Engineer: A methionine on one of the target's strands sits in the middle of this site, among arginines, a phenylalanine and a loop of alanines and glycines. The target is a VOC family protein from Actinomycetes, and the binder is a nanobody.

Target sequence: MMTVSVRYIVDDARVAAAFYRDHLGFRVRMEAGAGFAMLDRDDLRLLLNAPGAGGAGQGDGRRPPEPGGWNRIQLEVDDVAAARARLAEAGVELRSPVLHGNAGSQVLVADPSGNLVELFERATT

Starting nanobody: QVQLQESGGGLVQAGGSLRLSCAASGSLSYIILMGWYRQAPGKQRELVAAIVDGSYKSYANSVKGRFTISRDNAANTVYLQMNSLKPEDTAVYYCNVFDEDERFSLDNYWGQGTQVTVSS

Here is the predicted structure of the unmutated complex.
């Protein structure tokens, strides 16, 4: 089975790796200084890449890539309100209240570079 | 199975140079990282230098400008050229290989270590 990876542009891969490890349950698999880190959680492989690091750090060849935007990874959690409260206590930047929809509830948080992560609690029937 | 053959350590005076070599052999599929860590007595093992995907090079701040990492991709061999050595560089240096196997599992391999001693 092949693995699917998501690449996040981050300001510093060491700082970002610690954030995902300490707050979002990722395991650090490999680090190469401030430039690159590879993490996993469940079936998701997360690549943390600083601007200028390697080929992926070159952006479109004219402008370096930047963190941010609205695209995000979604992490399922058992209790999104409890996760939000825990992350707030830990000083994590929250980007939304608990938002409710038919499929479930979500919270947006930011990593140290301003990338979004969605925490999602699936609705039960 | 994977084997790492390290060489090039030894005793050198401050300001001198050494070149470390590490050849990786065995059942390697896709080498993501090759590099060098070091551990001085009473200290934690720390990254010295690494090459990711055969091209991106990362260095510890304490060695930038003095150490150069390079790789022979065909031979799966990584080198560390250590110039302007200082007594603070004295440590056991470990080769490190991070590989993704054919089943997409990630494996971390370590050499036995080679002593580098820099006298003042």
């Amino acid at each position: 089975m092949m693995t699917v990876s998501v690449r996040y542009i981050v300001d510093d891969a060491r700082v970002a790796a610690a954030f995902y490890r300490d707050h979002l349950g990722f395991r650090v698999r490999m680090e190469a200084g401030a430039g690159f880190a590879m993490l996993d959680r469940d079936d998701l492989r997360l690549l943390l890449n600083a601007p200028g690091a390697g080929g992926a750090g070159q952006g479109d060849g004219r402008r370096p890539p930047e963190p941010g935007g609205w695209n995000r990874i979604q992490l399922e959690v058992d209790d999104v309100a409890a996760a939000r409260a825990r992350l707030a206590e830990a000083g994590v930047e929250l980007r939304s209240p608990v938002l409710h929809g038919n499929a479930g509830s979500q919270v947006l948080v930011a990593d140290p570079s301003g990338n979004l992560v969605e925490l999602f609690e699936r609705a039960t029937t | 199975q994977v084997q790492l053959q390290e060489s090039g350590g030894g005793l050198v005076q401050a300001g001198g140079s050494l070149r470390l070599s590490c050849a990786a052999s065995g059942s390697l599929s896709y080498i993501i990282l090759m590099g060098w860590y070091r551990q001085a007595p009473g200290k934690q093992r720390e990254l010295v230098a690494a090459i990711v995907d055969g091209s991106y090079k990362s260095y510890a701040n304490s060695v930038k400008g003095r150490f150069t990492i390079s790789r022979d991709n065909a031979a799966n061999t990584v080198y560390l050229q250590m110039n302007s050595l200082k007594p603070e560089d004295t440590a056991v240096y470990y080769c490190n290989v991070f590989d993704e196997d054919e089943r997409f599992s990630l494996d971390n391999y370590w050499g036995q270590g080679t002593q580098v001693t820099v006298s003042s």

How should I read the results?

Analyst: All structures and binding effects here are computed estimates that no experiment has checked. Numbering is sequential along each chain, with no antibody scheme. That methionine is the target's M38, touched by the binder's I32 in CDR1 and by F98 and L106 in CDR3.

Engineer: What happens with Y56N/S58T in CDR2 plus L106M?

Analyst: The variant is far less likely to bind, by the model, and has no reliable pose. Originally, Y56 lies against target G35 and A53, S58 hydrogen-bonds to the backbone of target A32, and L106 rests on target R29, M38 and R45. Any of the substitutions could be responsible.

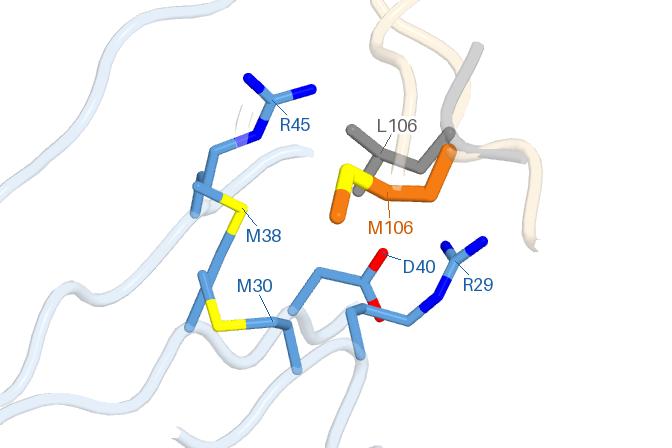
L106M overlaid on the earlier pose near target R29, M38 and R45, with the old side chain gray, the new one orange and target residues blue. Dashes in these pictures mark polar contacts in a single prediction; the discussion ignores those that don't recur across predictions.

Engineer: And L106W alone?

Analyst: The model rates it far less likely to bind than the start. Leucine packs among target R29, M38 and R45 while its backbone hydrogen-bonds to R29. Tryptophan yields no dependable pose, perhaps because its indole is too large for that space.

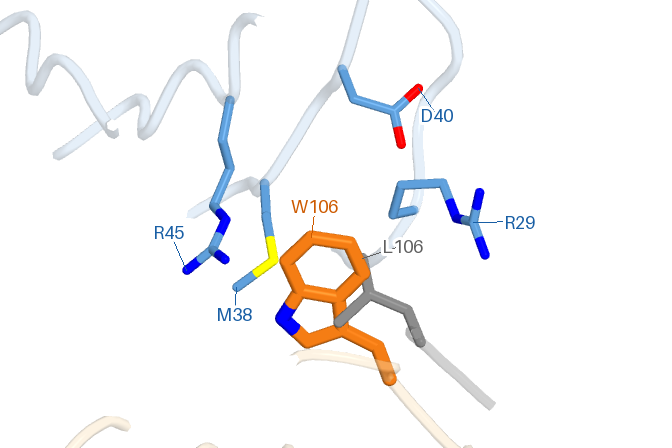
L106W with target R29, M38, D40 and R45.

Engineer: What about F98Y?

Analyst: Binding becomes far less likely in the model, which cannot place the binder confidently. F98 nestles against target R29, M30 and M38. Tyrosine adds only a hydroxyl, so I infer that this partly greasy spot has no room or partner for it.

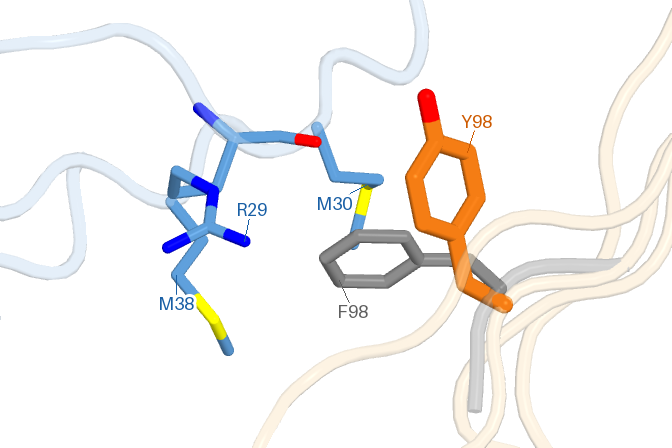
F98Y superposed on the earlier pose, beside target R29, M30 and M38.

Engineer: How does L33M/F98E/E100W fare?

Analyst: It is predicted to be far less likely to bind, with no trustworthy pose. The step alters L33, which touches target M30, puts a charge beside the target's methionines at binder position 98, and removes E100's salt bridge to target R45. Their effects cannot be separated.

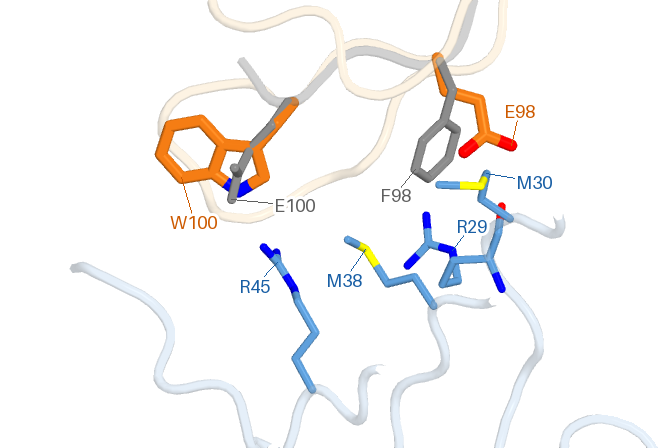
E100W and F98E on the earlier pose, with target R29, M30, M38 and R45.

Engineer: Take L33I, in CDR1.

Analyst: By the model, that is far less likely to bind. Leucine leans on target M30, while its isomer leaves the pose uncertain. Isoleucine branches closer to the backbone, so shape may matter here beyond hydrophobicity.

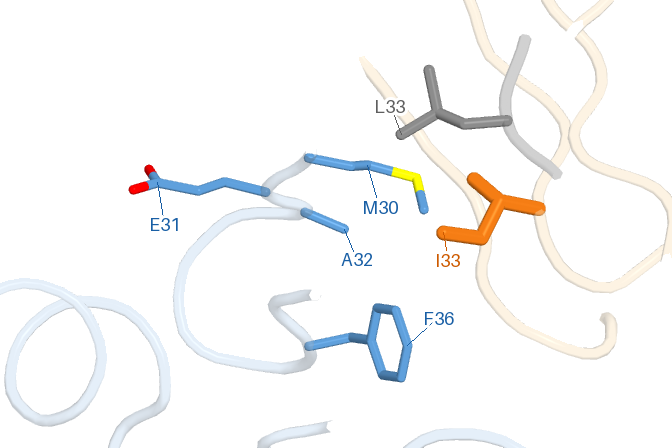
L33I near target M30, E31, A32 and F36.

Engineer: What does S58Y do?

Analyst: It makes the design more likely to bind, by the model, and becomes the running best. Serine's hydrogen bond to target A32 goes, but tyrosine covers both A32 and G33. Such small residues expose their backbone, which plausibly suits a flat ring. Binder F104 also picks up target T3.

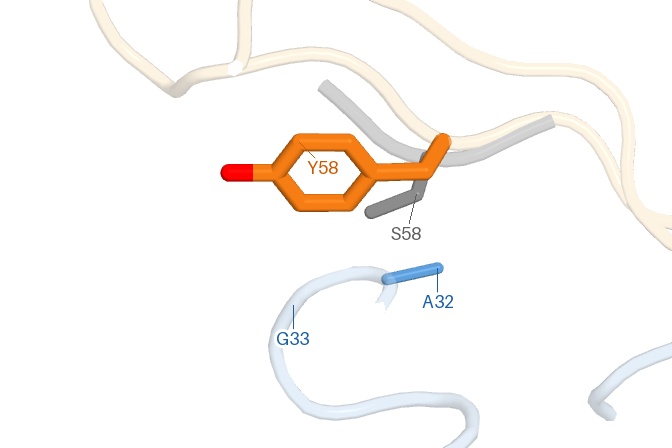
S58Y beside target A32 and G33.

Engineer: Building on that, L33F/Y56W/Y58V?

Analyst: This is far less likely to bind than the running best, the model says, and no pose is convincing. Before the change, both CDR2 tyrosines cover the target's loop, with Y56 hydrogen-bonded to the backbone of target G35. Replacing them may disrupt that fit, though this step isolates nothing.

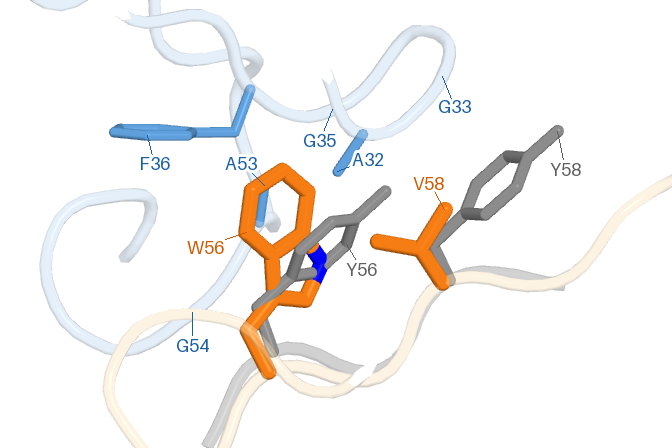
Y56W and Y58V overlaid on the earlier pose, around target A32, G33, G35 and F36.

Engineer: What comes of I32W in CDR1?

Analyst: The model finds it more likely to bind, so it joins S58Y in the running best. Isoleucine touches only target M38, whereas tryptophan spans target F36, M38 and L47, probably burying more of that hydrophobic strand surface. Binder S55 gains a hydrogen bond to the backbone of target G55, while binder F104 and L106 lose their backbone bonds to target R45 and R29.

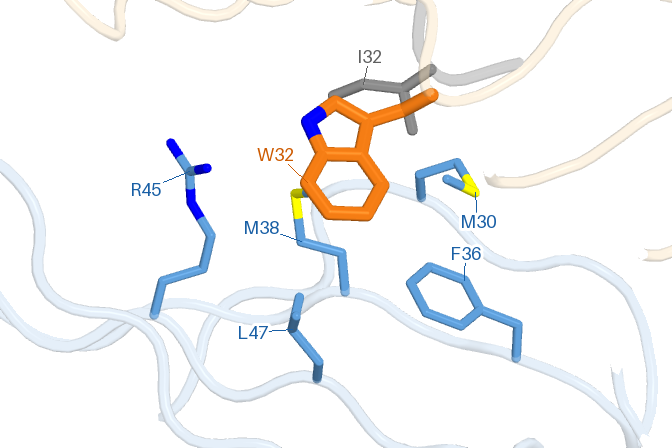
I32W among target M30, F36, M38, R45 and L47.

Engineer: And L33F by itself?

Analyst: It is about as likely to bind in the model, and the running best keeps leucine. Phenylalanine meets the same partner, target M30, while binder F104 slips off target M2. The ring seems to fit without adding anything.

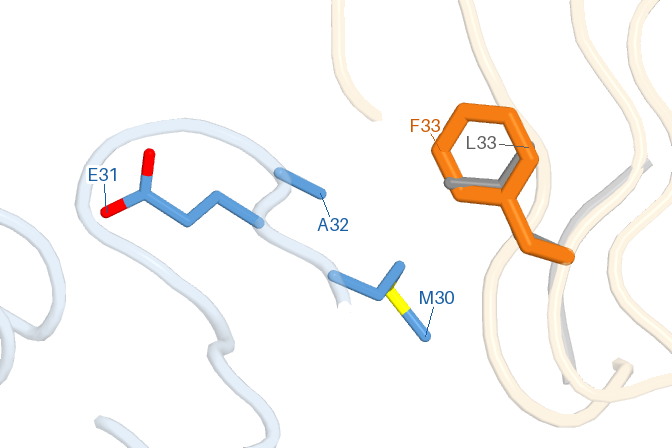
L33F next to target M30, E31 and A32.

Engineer: How about G54M in CDR2?

Analyst: The predicted likelihood of binding hardly moves, so glycine stays. Neither residue keeps steady contact with the target, which probably explains the indifference.

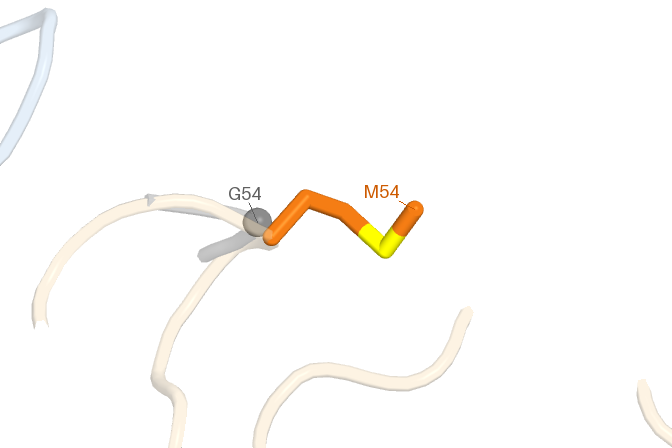
G54M, with no target residue near enough to draw.

Engineer: What follows from Y56V?

Analyst: The design is far less likely to bind, by the model. Tyrosine hydrogen-bonds to the backbone of target A32 and G35 and packs against those residues, F36 and A53. Valine, short and nonpolar, retains only A53. Binder V52 now reaches target A32, but F98 loses target R29 and L106 loses target M38, suggesting that the tyrosine helps seat the whole binder.

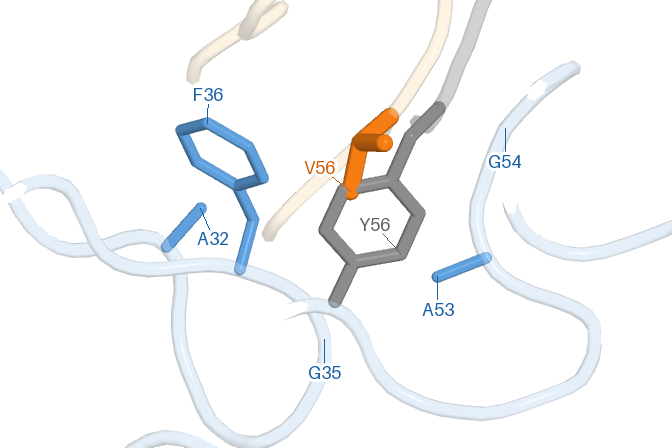
Y56V with target A32, G35, F36 and A53.

Engineer: What about S55G in CDR2 with R103S/F104G in CDR3?

Analyst: Together they are more likely to bind, by the model, and all three enter the running best. Binder S55's hydrogen bond to target G55 gives way to a backbone-to-backbone bond from binder G54 to that same residue. Binder position 103 only grazes target M1 before and after, and 104 gives up packing on target M2. Glycine may let CDR2 settle against the target, but no single substitution can take the credit.

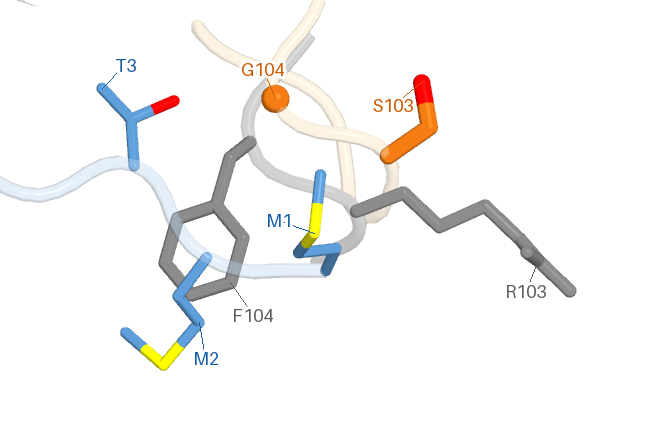
F104G and R103S near target M1, M2 and T3.

Engineer: And G54M on this background?

Analyst: The model calls it neither more nor less likely to bind, so it is not kept. The bond to target G55 survives, as it needs only backbone atoms. Methionine adds contact with target A56, to no evident benefit.

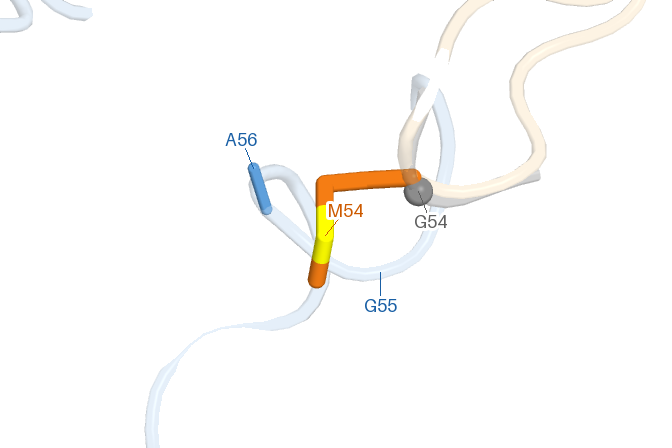
G54M beside target G55 and A56.

Engineer: Where does L33W land?

Analyst: It is far less likely to bind, according to the model. Tryptophan keeps leucine's contact with target M30 and extends to E31 and A32, so the contacts alone don't explain the drop. Since phenylalanine is tolerated, the larger indole may crowd the strand.

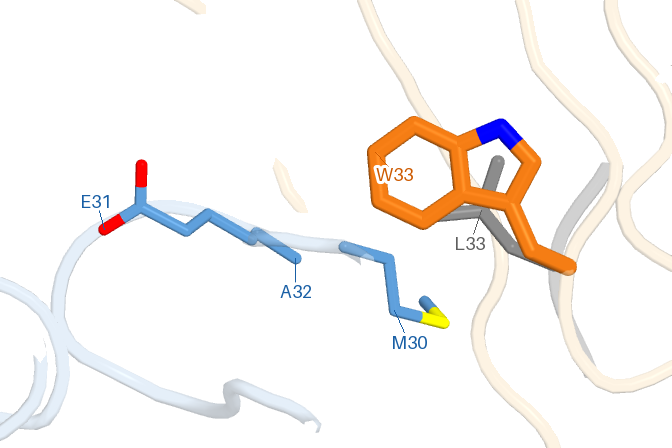
L33W against target M30, E31 and A32.

Engineer: What is the effect of Y58L?

Analyst: Binding is far less likely in the model. Leucine still touches target A32 but misses G33, and binder Y56 loses its hydrogen bond to A32. The ring at 58 may both cover the loop and steady its neighbor.

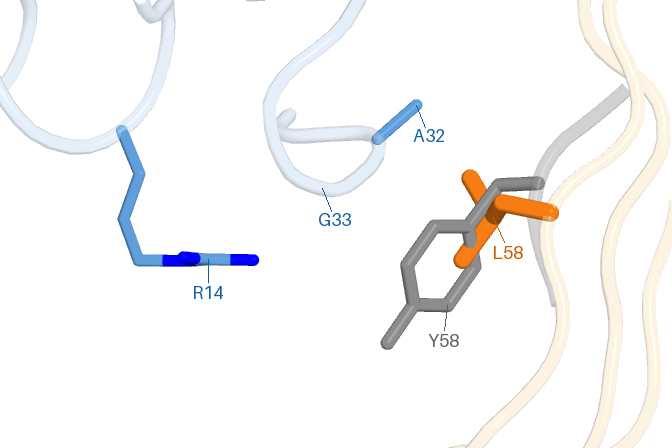
Y58L with target R14, A32 and G33.

Engineer: Consider S29F/L33W/E102R, across CDR1 and CDR3.

Analyst: The model judges it far less likely to bind. Binder F29 reaches target M2 where serine had no steady partner, and R102 merely brushes M2. W33 again spreads over target M30, E31 and A32, while binder V52 gains target M30 and W32 loses target F36. L33W does badly alone, so it could account for this.

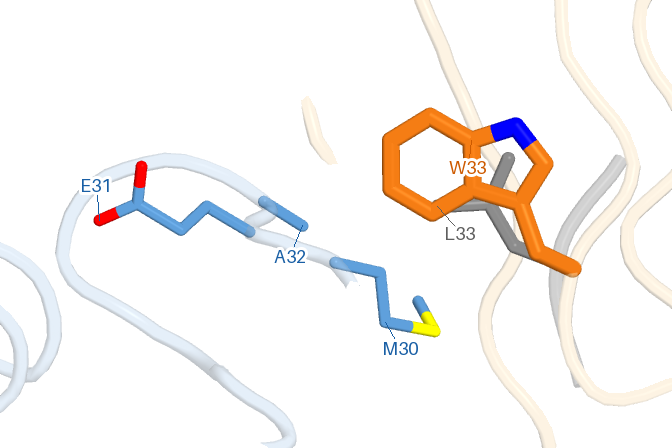
L33W in this variant, near target M30, E31 and A32.

Engineer: And E102R alone?

Analyst: It is roughly as likely to bind, by the model, and glutamate stays. E102 scarcely meets target M1 and arginine has no lasting contact, so charge appears unimportant there.

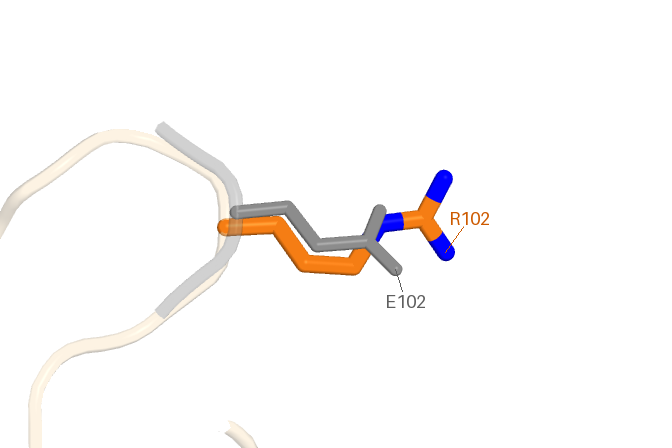
E102R, with no target residue within drawing range.

Engineer: Which design comes out best overall?

Analyst: The one carrying I32W/S55G/S58Y/R103S/F104G. The model is confident in its interface and rates it far more likely to bind than the start.

Final nanobody: QVQLQESGGGLVQAGGSLRLSCAASGSLSYIWLMGWYRQAPGKQRELVAAIVDGGYKYYANSVKGRFTISRDNAANTVYLQMNSLKPEDTAVYYCNVFDEDESGSLDNYWGQGTQVTVSS

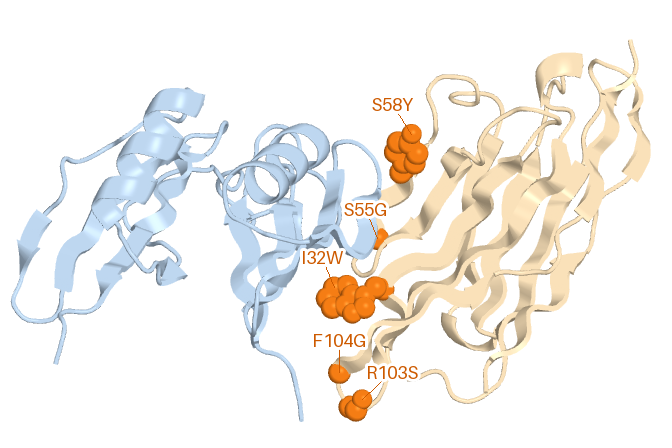
The final complex, target pale blue and binder pale orange, with side chains that differ from the start as orange spheres.

Engineer: So what does this target want from a binder?

Analyst: The predictions favor hydrophobic cover for the target's strands: binder W32 on F36 and M38, V52 on F36, L33 on M30, F98 on R29, M30 and M38, and L106 on R29, M38 and R45. Binder E100 offers target R45 a negative charge, though its value is not isolated. For the target's alanine and glycine loop, they favor tyrosines at binder positions 56 and 58, the first supplying hydrogen bonds and the second a flat face. Binder position 54 bonds to target G55 through its backbone, and side chains there and at 102 seem to matter little.

On the binder, the predictions argue against valine at 56, leucine at 58, tyrosine at 98 and tryptophan at 106. Position 33 accepts leucine or phenylalanine, but not isoleucine or tryptophan. Extra bulk is favored at 32 and 58, where it has a matching surface to cover.